Client: An arginine midway along a helix stands out at this site on a phage-related protein from Nitrospira.

The target is: MKSITFHPKALAFIRDQSPLLKRELGEALRDLQKGISIGLPLSRPMPSVASGAHELRVRSTTTTVRVFYFVKLADTILVFHGFQKKTQKTPAHEIALGQRRLQEMVDGND

The starting minibinder, of 83 residues, is: MKKSFYEEARARLSGFIDDDLATFVFLELDDEEAEQFIDAFEKLKDADPFSKLARELKENLDEKDYDRLREILIEIIKSFLNQ

Folding the sequences together gives this model.
């Protein structure tokens, strides 16, 4: 079973979601820990963030959230950014935040 | 490398519960509740019912009975805070 590491801001974001969204996000993350591959429509590649980065796409009746993750060398999952989607296109600032937060976790710095 | 509260707290549970159950705990409970659970669980691990309790937590996770699982986590916290 793979380990999972959260960027502090990503963990705080997920914890702030409704119970339904948290539990659906948690199920997807636990599937990744079990080595289960997740594809469309729940997950998609995000090469604009980094090669090998992906996003989980979870929806309730009123809210759509995106969570960026990266599977490091098949033994660790980095969950590094989350946001509520308010437009059809992912805003450039969310991509930039994702890039920065992934780098912070890879470097081990805050 | 600087470790977050999450990384330190998760290491305390390592080897006592599966990593997927730990993920549930840290998403479902806030930092205060998670710390209280870890403190209680560390004391419980040497008690007679430990293996039965750990098995019940994992069974509820596998059955996706998250409301019951959360209820058990809170009962563990309350049991040890009232002692």
């Amino acid at each position: 079973m793979k380990s999972i590491t959260f960027h502090p801001k990503a963990l705080a974001f997920i914890r702030d979601q409704s119970p339904l969204l948290k539990r659906e996000l948690g199920e997807a993350l636990r599937d990744l820990q079990k080595g289960i591959s997740i594809g469309l429509p729940l997950s998609r590649p995000m090469p604009s963030v980094a090669s090998g980065a992906h996003e989980l796409r979870v929806r309730s009746t009123t809210t759509t959230v995106r969570v960026f993750y990266f599977v490091k060398l098949a033994d660790t999952i980095l969950v590094f950014h989350g946001f509520q989607k308010k437009t059809q296109k992912t805003p450039a600032h969310e991509i930039a935040l994702g890039q920065r937060r992934l780098q912070e976790m890879v470097d081990g710095n805050d | 490398m600087k470790k977050s509260f999450y990384e330190e707290a998760r290491a305390r549970l390592s080897g006592f519960i599966d990593d997927d159950l730990a993920t549930f705990v840290f998403l479902e409970l806030d930092d205060e509740e998670a710390e209280q659970f870890i403190d209680a669980f560390e004391k419980l691990k040497d008690a007679d019912p430990f293996s039965k309790l750990a098995r019940e937590l994992k069974e509820n996770l596998d059955e996706k009975d998250y409301d019951r699982l959360r209820e058990i986590l809170i009962e563990i916290i309350k049991s040890f805070l009232n002692q």

Consultant: Every structure and binding effect we discuss is computed rather than measured. Residues are the binder's unless we call them the target's.

Client: D19 rests against target M1, while A40 has no steady contact. Could D19N/A40G give a tighter hold?

Consultant: No, the predicted hold is looser. N19 adds contacts with target K2 and S3 and hydrogen bonds to target M1 and Q33, but Y6 leaves target L11. Glycine may destabilize helix 3, though neither change is isolated.

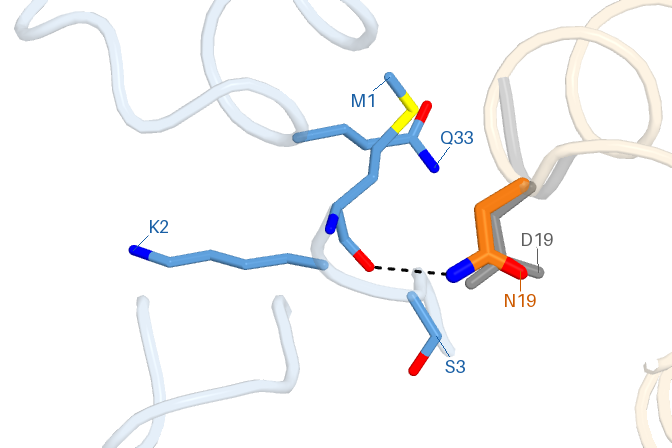
D19N, with the old side chain gray, the new one orange, and target M1, K2, S3 and Q33 blue. These views use one predicted model apiece and draw its polar contacts as dashes; only those that persist from model to model count as bonds in the text.

Client: K3 has no steady partner, D19 meets target M1, and Y6 touches target F6 and L11 and hydrogen-bonds to the target's I4 backbone. Good or bad for binding: K3L/Y6V/D19N?

Consultant: Very bad, as predicted, with no reliable placement on the target. Valine may be too short to replace the tyrosine ring.

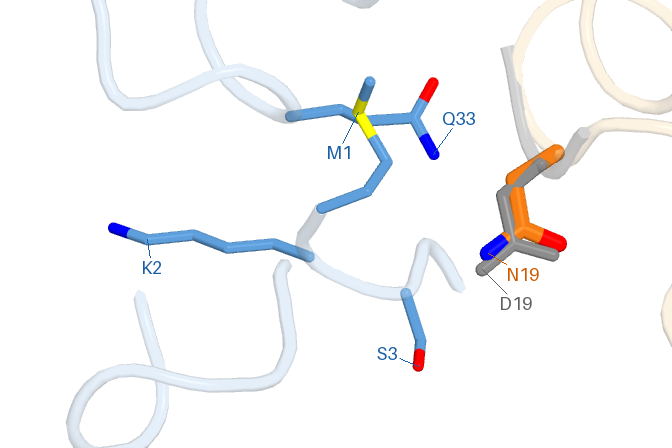
D19N beside target M1, K2, S3 and Q33.

Client: S4 grazes target P8, R10 grazes target I4, and L27 lies against target F6 and I14. Is S4E/R10M/L27V neutral?

Consultant: No, it is predicted to be highly detrimental, leaving the docking uncertain. Valine might fall short of that hydrophobic patch, although the other changes could contribute.

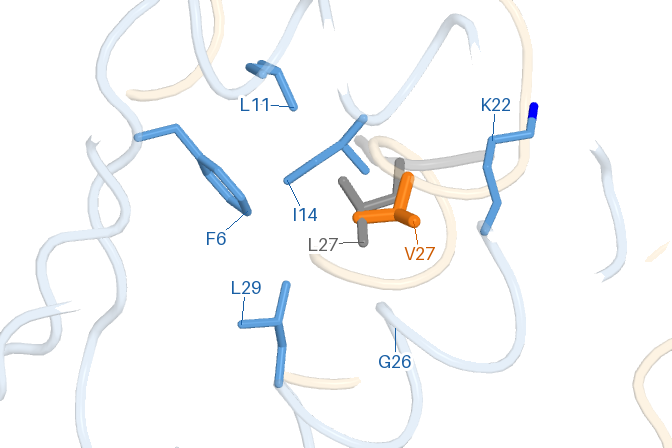
L27V among target F6, L11, I14 and K22.

Client: K3 and A34 lack steady contacts, and D19 touches target M1. Could K3L/D19N/A34L tighten the hold?

Consultant: Yes, the modelled hold is tighter, making this the incumbent, the design we build on. L3 meets target H7, P8 and M105, N19 hydrogen-bonds to target M1 and Q33, and L34 brushes target R15. D20 gains a salt bridge to target R30, while Y6 loses target I4 and F6. Leucine's nonpolar packing at position 3 plausibly helps, but the credit belongs to the set.

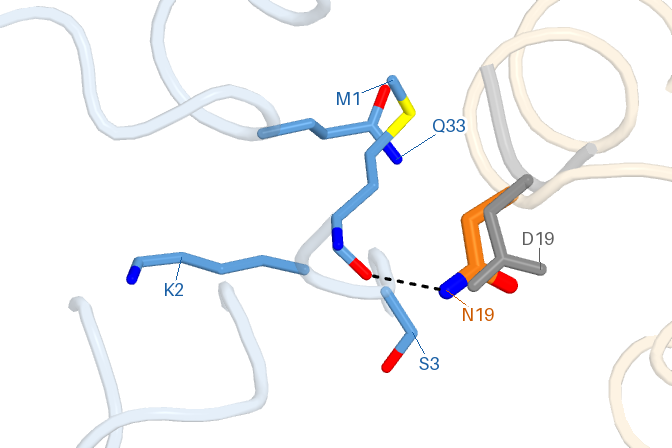
D19N facing target M1, K2, S3 and Q33.

Client: D20 touches target M1 and pairs with target R30, while D30 skims target R15. Is D20L/D30N good or bad?

Consultant: Bad, by a wide predicted margin, and no convincing complex forms. Leucine may be a poor substitute for an acid beside arginine.

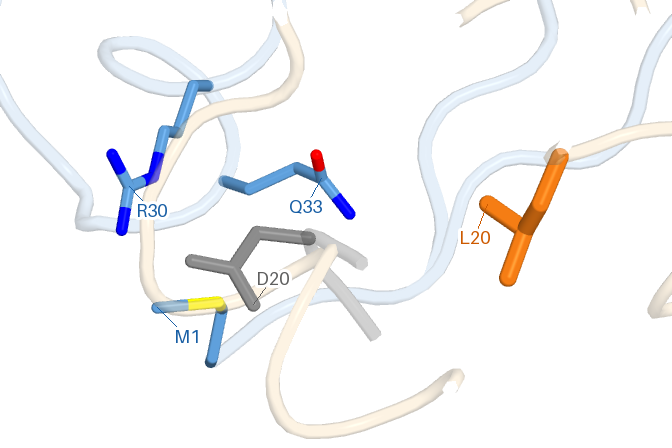
D20L overlaid on the incumbent's pose, near target M1, R30 and Q33.

Client: Besides D20's pairing with target R30, F26 contacts target F6 and R15, and Y66 contacts target R23 and E27. Is D20I/F26Y/Y66N neutral for binding?

Consultant: No, predicted binding suffers greatly and the placement is unresolved. Losing the acid or the ring at 66 could explain it, but the effects are entangled.

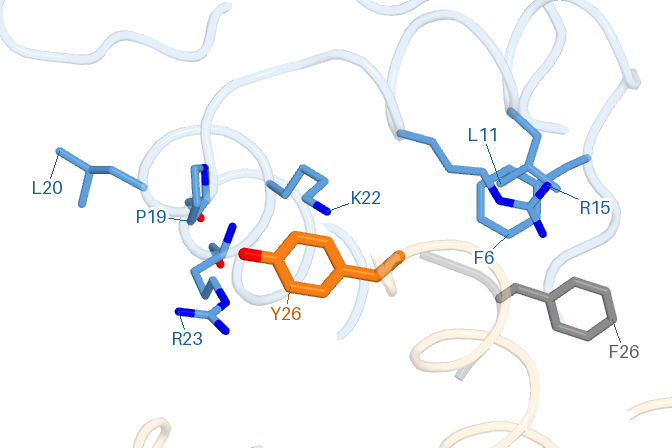
F26Y overlaid on the incumbent's pose, near target F6, L11 and R15.

Client: R10 lightly touches target S3, I4 and T5, while D30 and L34 graze target R15. Could R10Y/D30E/L34F strengthen the hold?

Consultant: No, a looser hold is expected. Y10 reaches target I4 and F6, E30 pairs with target K22, and F34 stays peripheral. Those gains may not repay the losses, which include L27's contact with target I14.

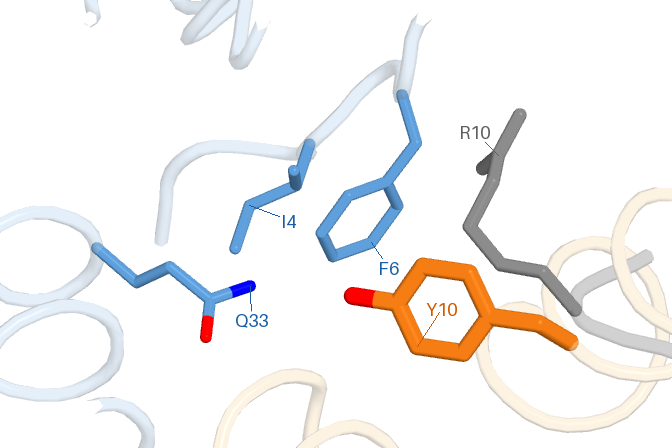
R10Y near target I4, F6 and Q33, with the old binder overlaid on the new pose.

Client: Y6 sits against target P8 and L11, R10 skims the target's first strand, and N19 engages target M1, K2, S3 and Q33. Good or bad: Y6E/R10S/N19K?

Consultant: Bad, in the prediction. K19 keeps the hydrogen bonds and adds one to target S3, but S10 has no steady partner, E6 retains only target L11, and L3 loses target P8 and M105. Poorer nonpolar packing along helix 1 is a likely cause.

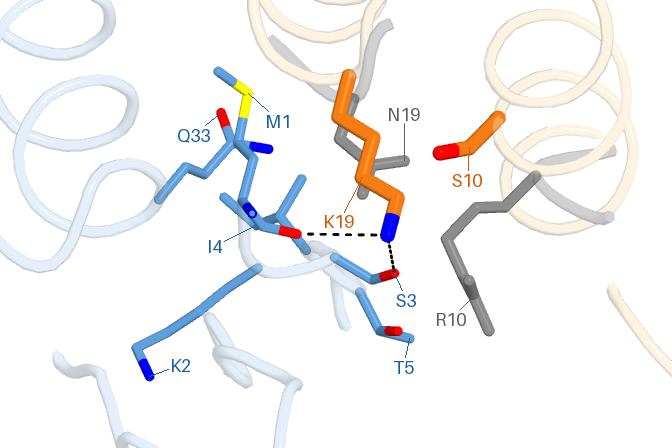
N19K and R10S beside target M1, S3, T5 and Q33.

Client: D20 and D67 form salt bridges with target R30 and R23 respectively, and F26 leans on target F6. Is D20T/F26E/D67Q neutral?

Consultant: No, it is computed to be strongly detrimental, with no dependable docking. Removing those acids while putting charge against an aromatic ring probably mismatches the surface.

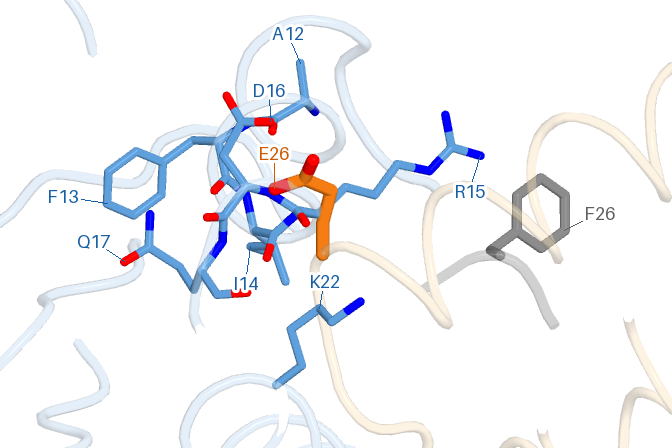
F26E overlaid on the incumbent's pose, near target I14, R15 and K22.

Client: L3 contacts target H7, P8 and M105, Y6 target P8 and L11, and L27 target F6 and I14. Could L3Q/Y6M/L27Q give a firmer hold?

Consultant: No, the predicted hold is far looser and the arrangement uncertain. Polar glutamines presumably suit these greasy patches poorly.

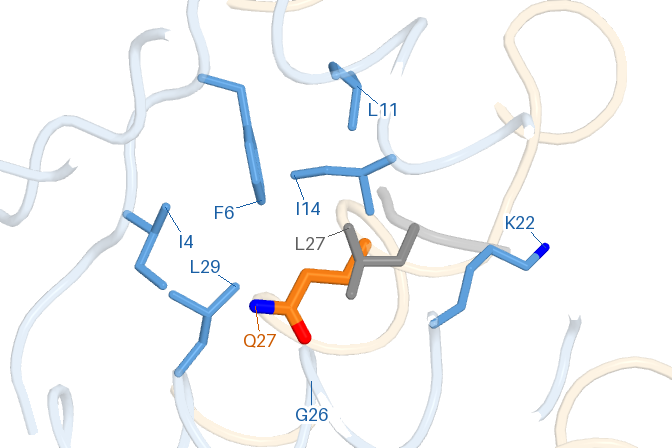
L27Q overlaid on the incumbent's pose, near target F6, L11 and I14.

Client: L27 covers target F6 and I14, E28 pairs with target R23, and L29's backbone hydrogen-bonds to target R15. Good or bad: L27F/E28V/L29M?

Consultant: Very bad by prediction, with no trustworthy complex. Phenylalanine may crowd the patch, and valine cannot form the salt bridge.

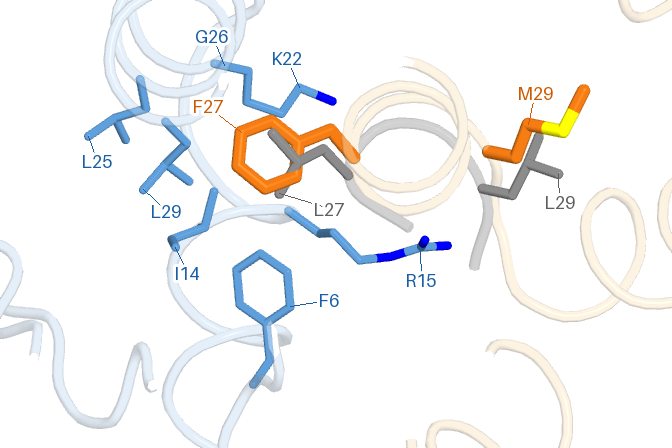
L27F and L29M near target F6, I14, R15 and K22.

Client: E28 and L29 engage target R23 and R15, and L61 rests on target R30. Is E28Q/L29Q/L61Q neutral?

Consultant: No, a large loss is predicted, and the binder has no clear placement. Glutamine could keep the backbone bond at 29, so the lost charge or leucine packing seems likelier to matter.

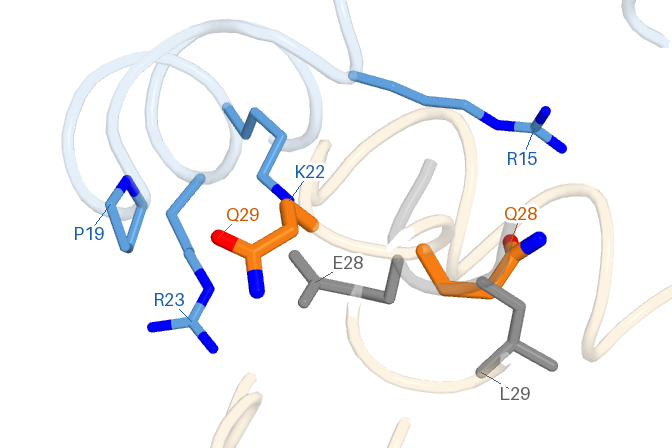
E28Q and L29Q overlaid on the incumbent's pose, near target R15 and R23.

Client: With L27 against target F6 and I14, and L61 against target R30, could L27H/L61V tighten the hold?

Consultant: No, the expected hold is much looser, without a credible docking. Histidine may be too polar for its patch, or valine too short to reach the arginine.

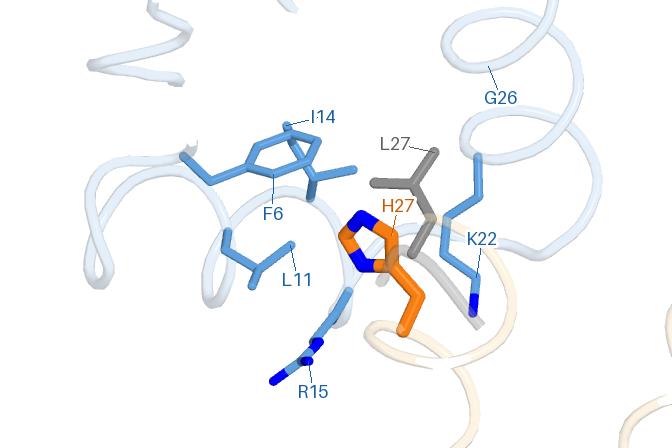
L27H overlaid on the incumbent's pose, near target F6, I14 and K22.

Client: E7 only brushes target T5, while D20 contacts target M1 and R30. Is E7T/D20S good or bad?

Consultant: Very bad, according to the prediction, and the complex is ill defined. Position 20 again loses its acid, which is suggestive, though it never changes alone.

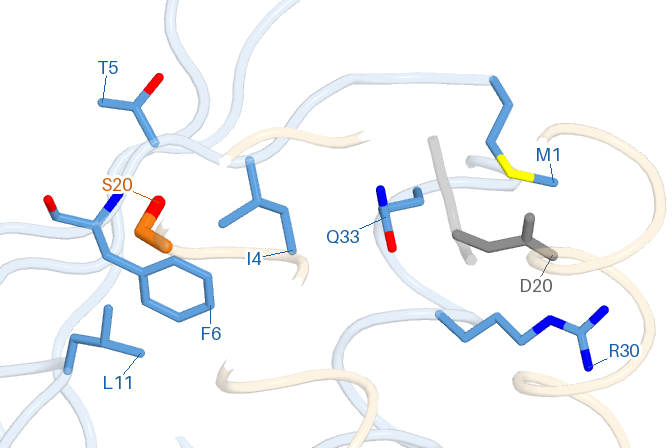
D20S overlaid on the incumbent's pose, near target M1, R30 and Q33.

Client: L27 meets target F6 and I14, and D31 pairs with target R15. Is L27F/D31E neutral?

Consultant: No, it is modelled as severely detrimental, with no settled placement. D31E preserves charge, so suspicion falls on the bulky ring, although the acid's length could matter too.

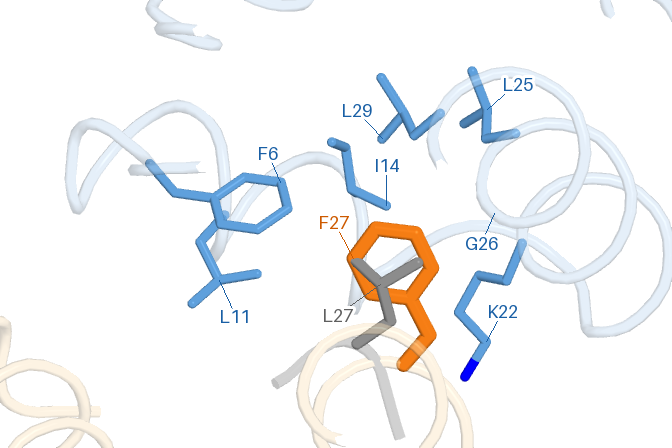
L27F among target F6, I14, L25 and G26.

Client: L3 touches target H7, P8 and M105, D20 target M1 and R30, and L27 target F6 and I14. Could L3M/D20E/L27M improve the hold?

Consultant: No, the computed hold is looser. M3 trades target H7 for E104, E20 moves its salt bridge to target K34, and M27 adds target K22, L25 and G26. The broader contacts do not explain the decline, though ordering longer, flexible side chains may carry a cost.

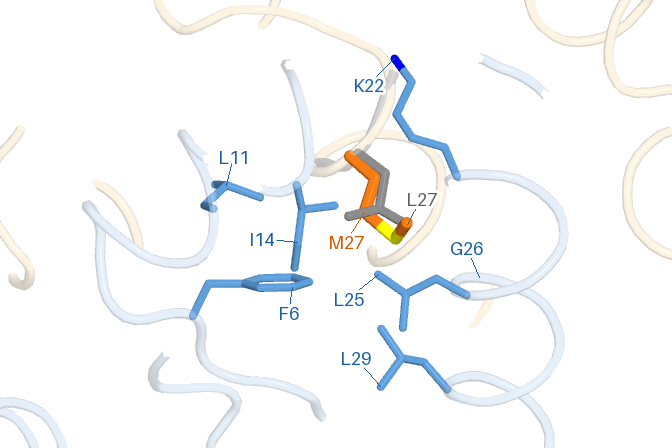
L27M among target F6, I14, K22, L25 and G26.

Client: L27 lies on target F6 and I14, and D65 has no steady contact. Good or bad: L27I/D65E?

Consultant: Good for predicted binding, so this becomes the incumbent. I27 keeps those partners and adds target K22, while E65 stays unengaged. Target R30 loses salt bridges with D20 and D62, but gains T23 packing and a Y66 hydrogen bond, and escapes K58's like charge. Isoleucine's shape may fit better, though E65 could contribute indirectly.

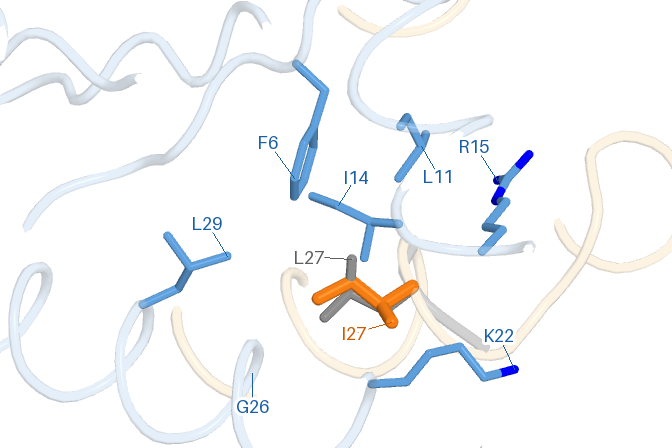
L27I among target F6, I14 and K22.

Client: N19 hydrogen-bonds to target M1 and Q33, F24 grazes target R23 and R30, and Y66 engages target R23, E27 and R30. Is N19K/F24R/Y66L neutral?

Consultant: No, predicted binding falls steeply and the docking is unreliable. N19K appears earlier in a design that still docks, so I suspect R24 repelling the target's arginines, or the loss of tyrosine's hydrogen bonds.

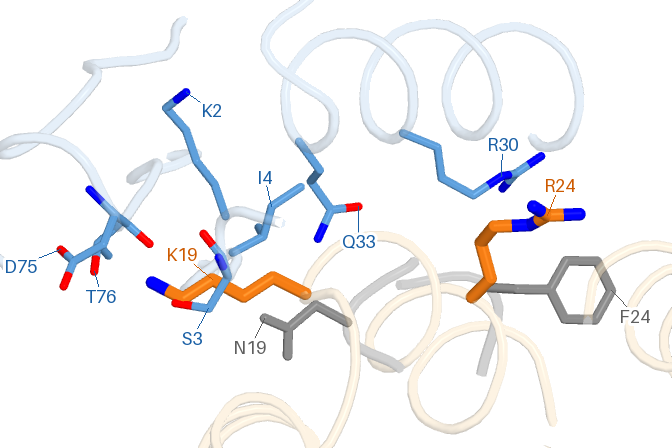
N19K and F24R overlaid on the incumbent's pose, near target S3, R30 and Q33.

Client: K2 skims target P8, D30 skims target R15, and E71 has no steady partner. Could K2S/D30N/E71D give a tighter hold?

Consultant: Yes, a tighter hold is predicted, and these changes are kept. S2 brushes target P8 and D110, N30 still grazes target R15, and D71 remains unengaged. Such faint contacts do not explain the gain. Tolerance of D30N here does point toward D20L as the problem in their shared trial.

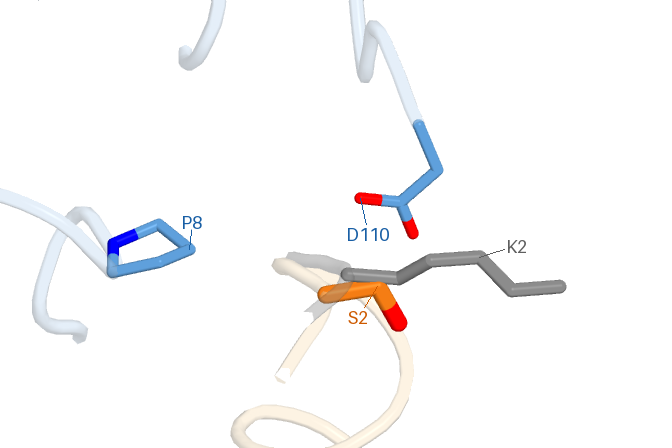
K2S near target P8 and D110.

Client: Which design is best overall?

Consultant: This incumbent, carrying K2S/K3L/D19N/L27I/D30N/A34L/D65E/E71D. It is predicted to bind far better than the start, with a confidently modelled interface.

Its sequence is: MSLSFYEEARARLSGFIDNDLATFVFIELNDEELEQFIDAFEKLKDADPFSKLARELKENLDEKEYDRLRDILIEIIKSFLNQ

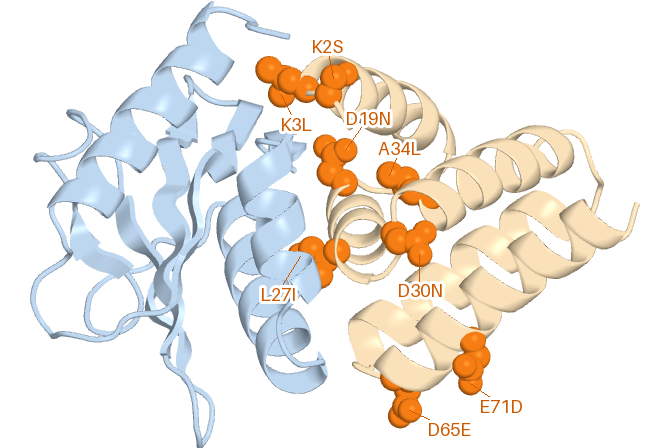
The final complex, with the target pale blue, the binder pale orange, and side chains that differ from the start as orange spheres.

Client: What does this target want from a binder?

Consultant: The predictions favor nonpolar packing bordered by polar partners, though every trial combines changes, so individual preferences are inferred. F26 and I27 cover target F6, with I27 also reaching target I14 and K22. Leucine at 3 and tyrosine at 6 cover target P8, L11 and M105. N19 hydrogen-bonds to the target's M1 backbone and, like T23, to target Q33.

The target's arginines appear to want acids nearby: D31 for target R15, E28 and D67 for target R23, and D20 for target R30, even without a lasting salt bridge. The backbones of F26 and L29 also hold target R15, L61 supports target R30, K64 pairs with target E27, and Y66 spans target R23, E27 and R30.

The predictions disfavor designs that remove those acids, replace the aromatics at 6, 26 or 66, or add positive charge near the arginines. At 27 they favor isoleucine or leucine over smaller, aromatic, polar or more flexible side chains, even when a replacement touches more of the target.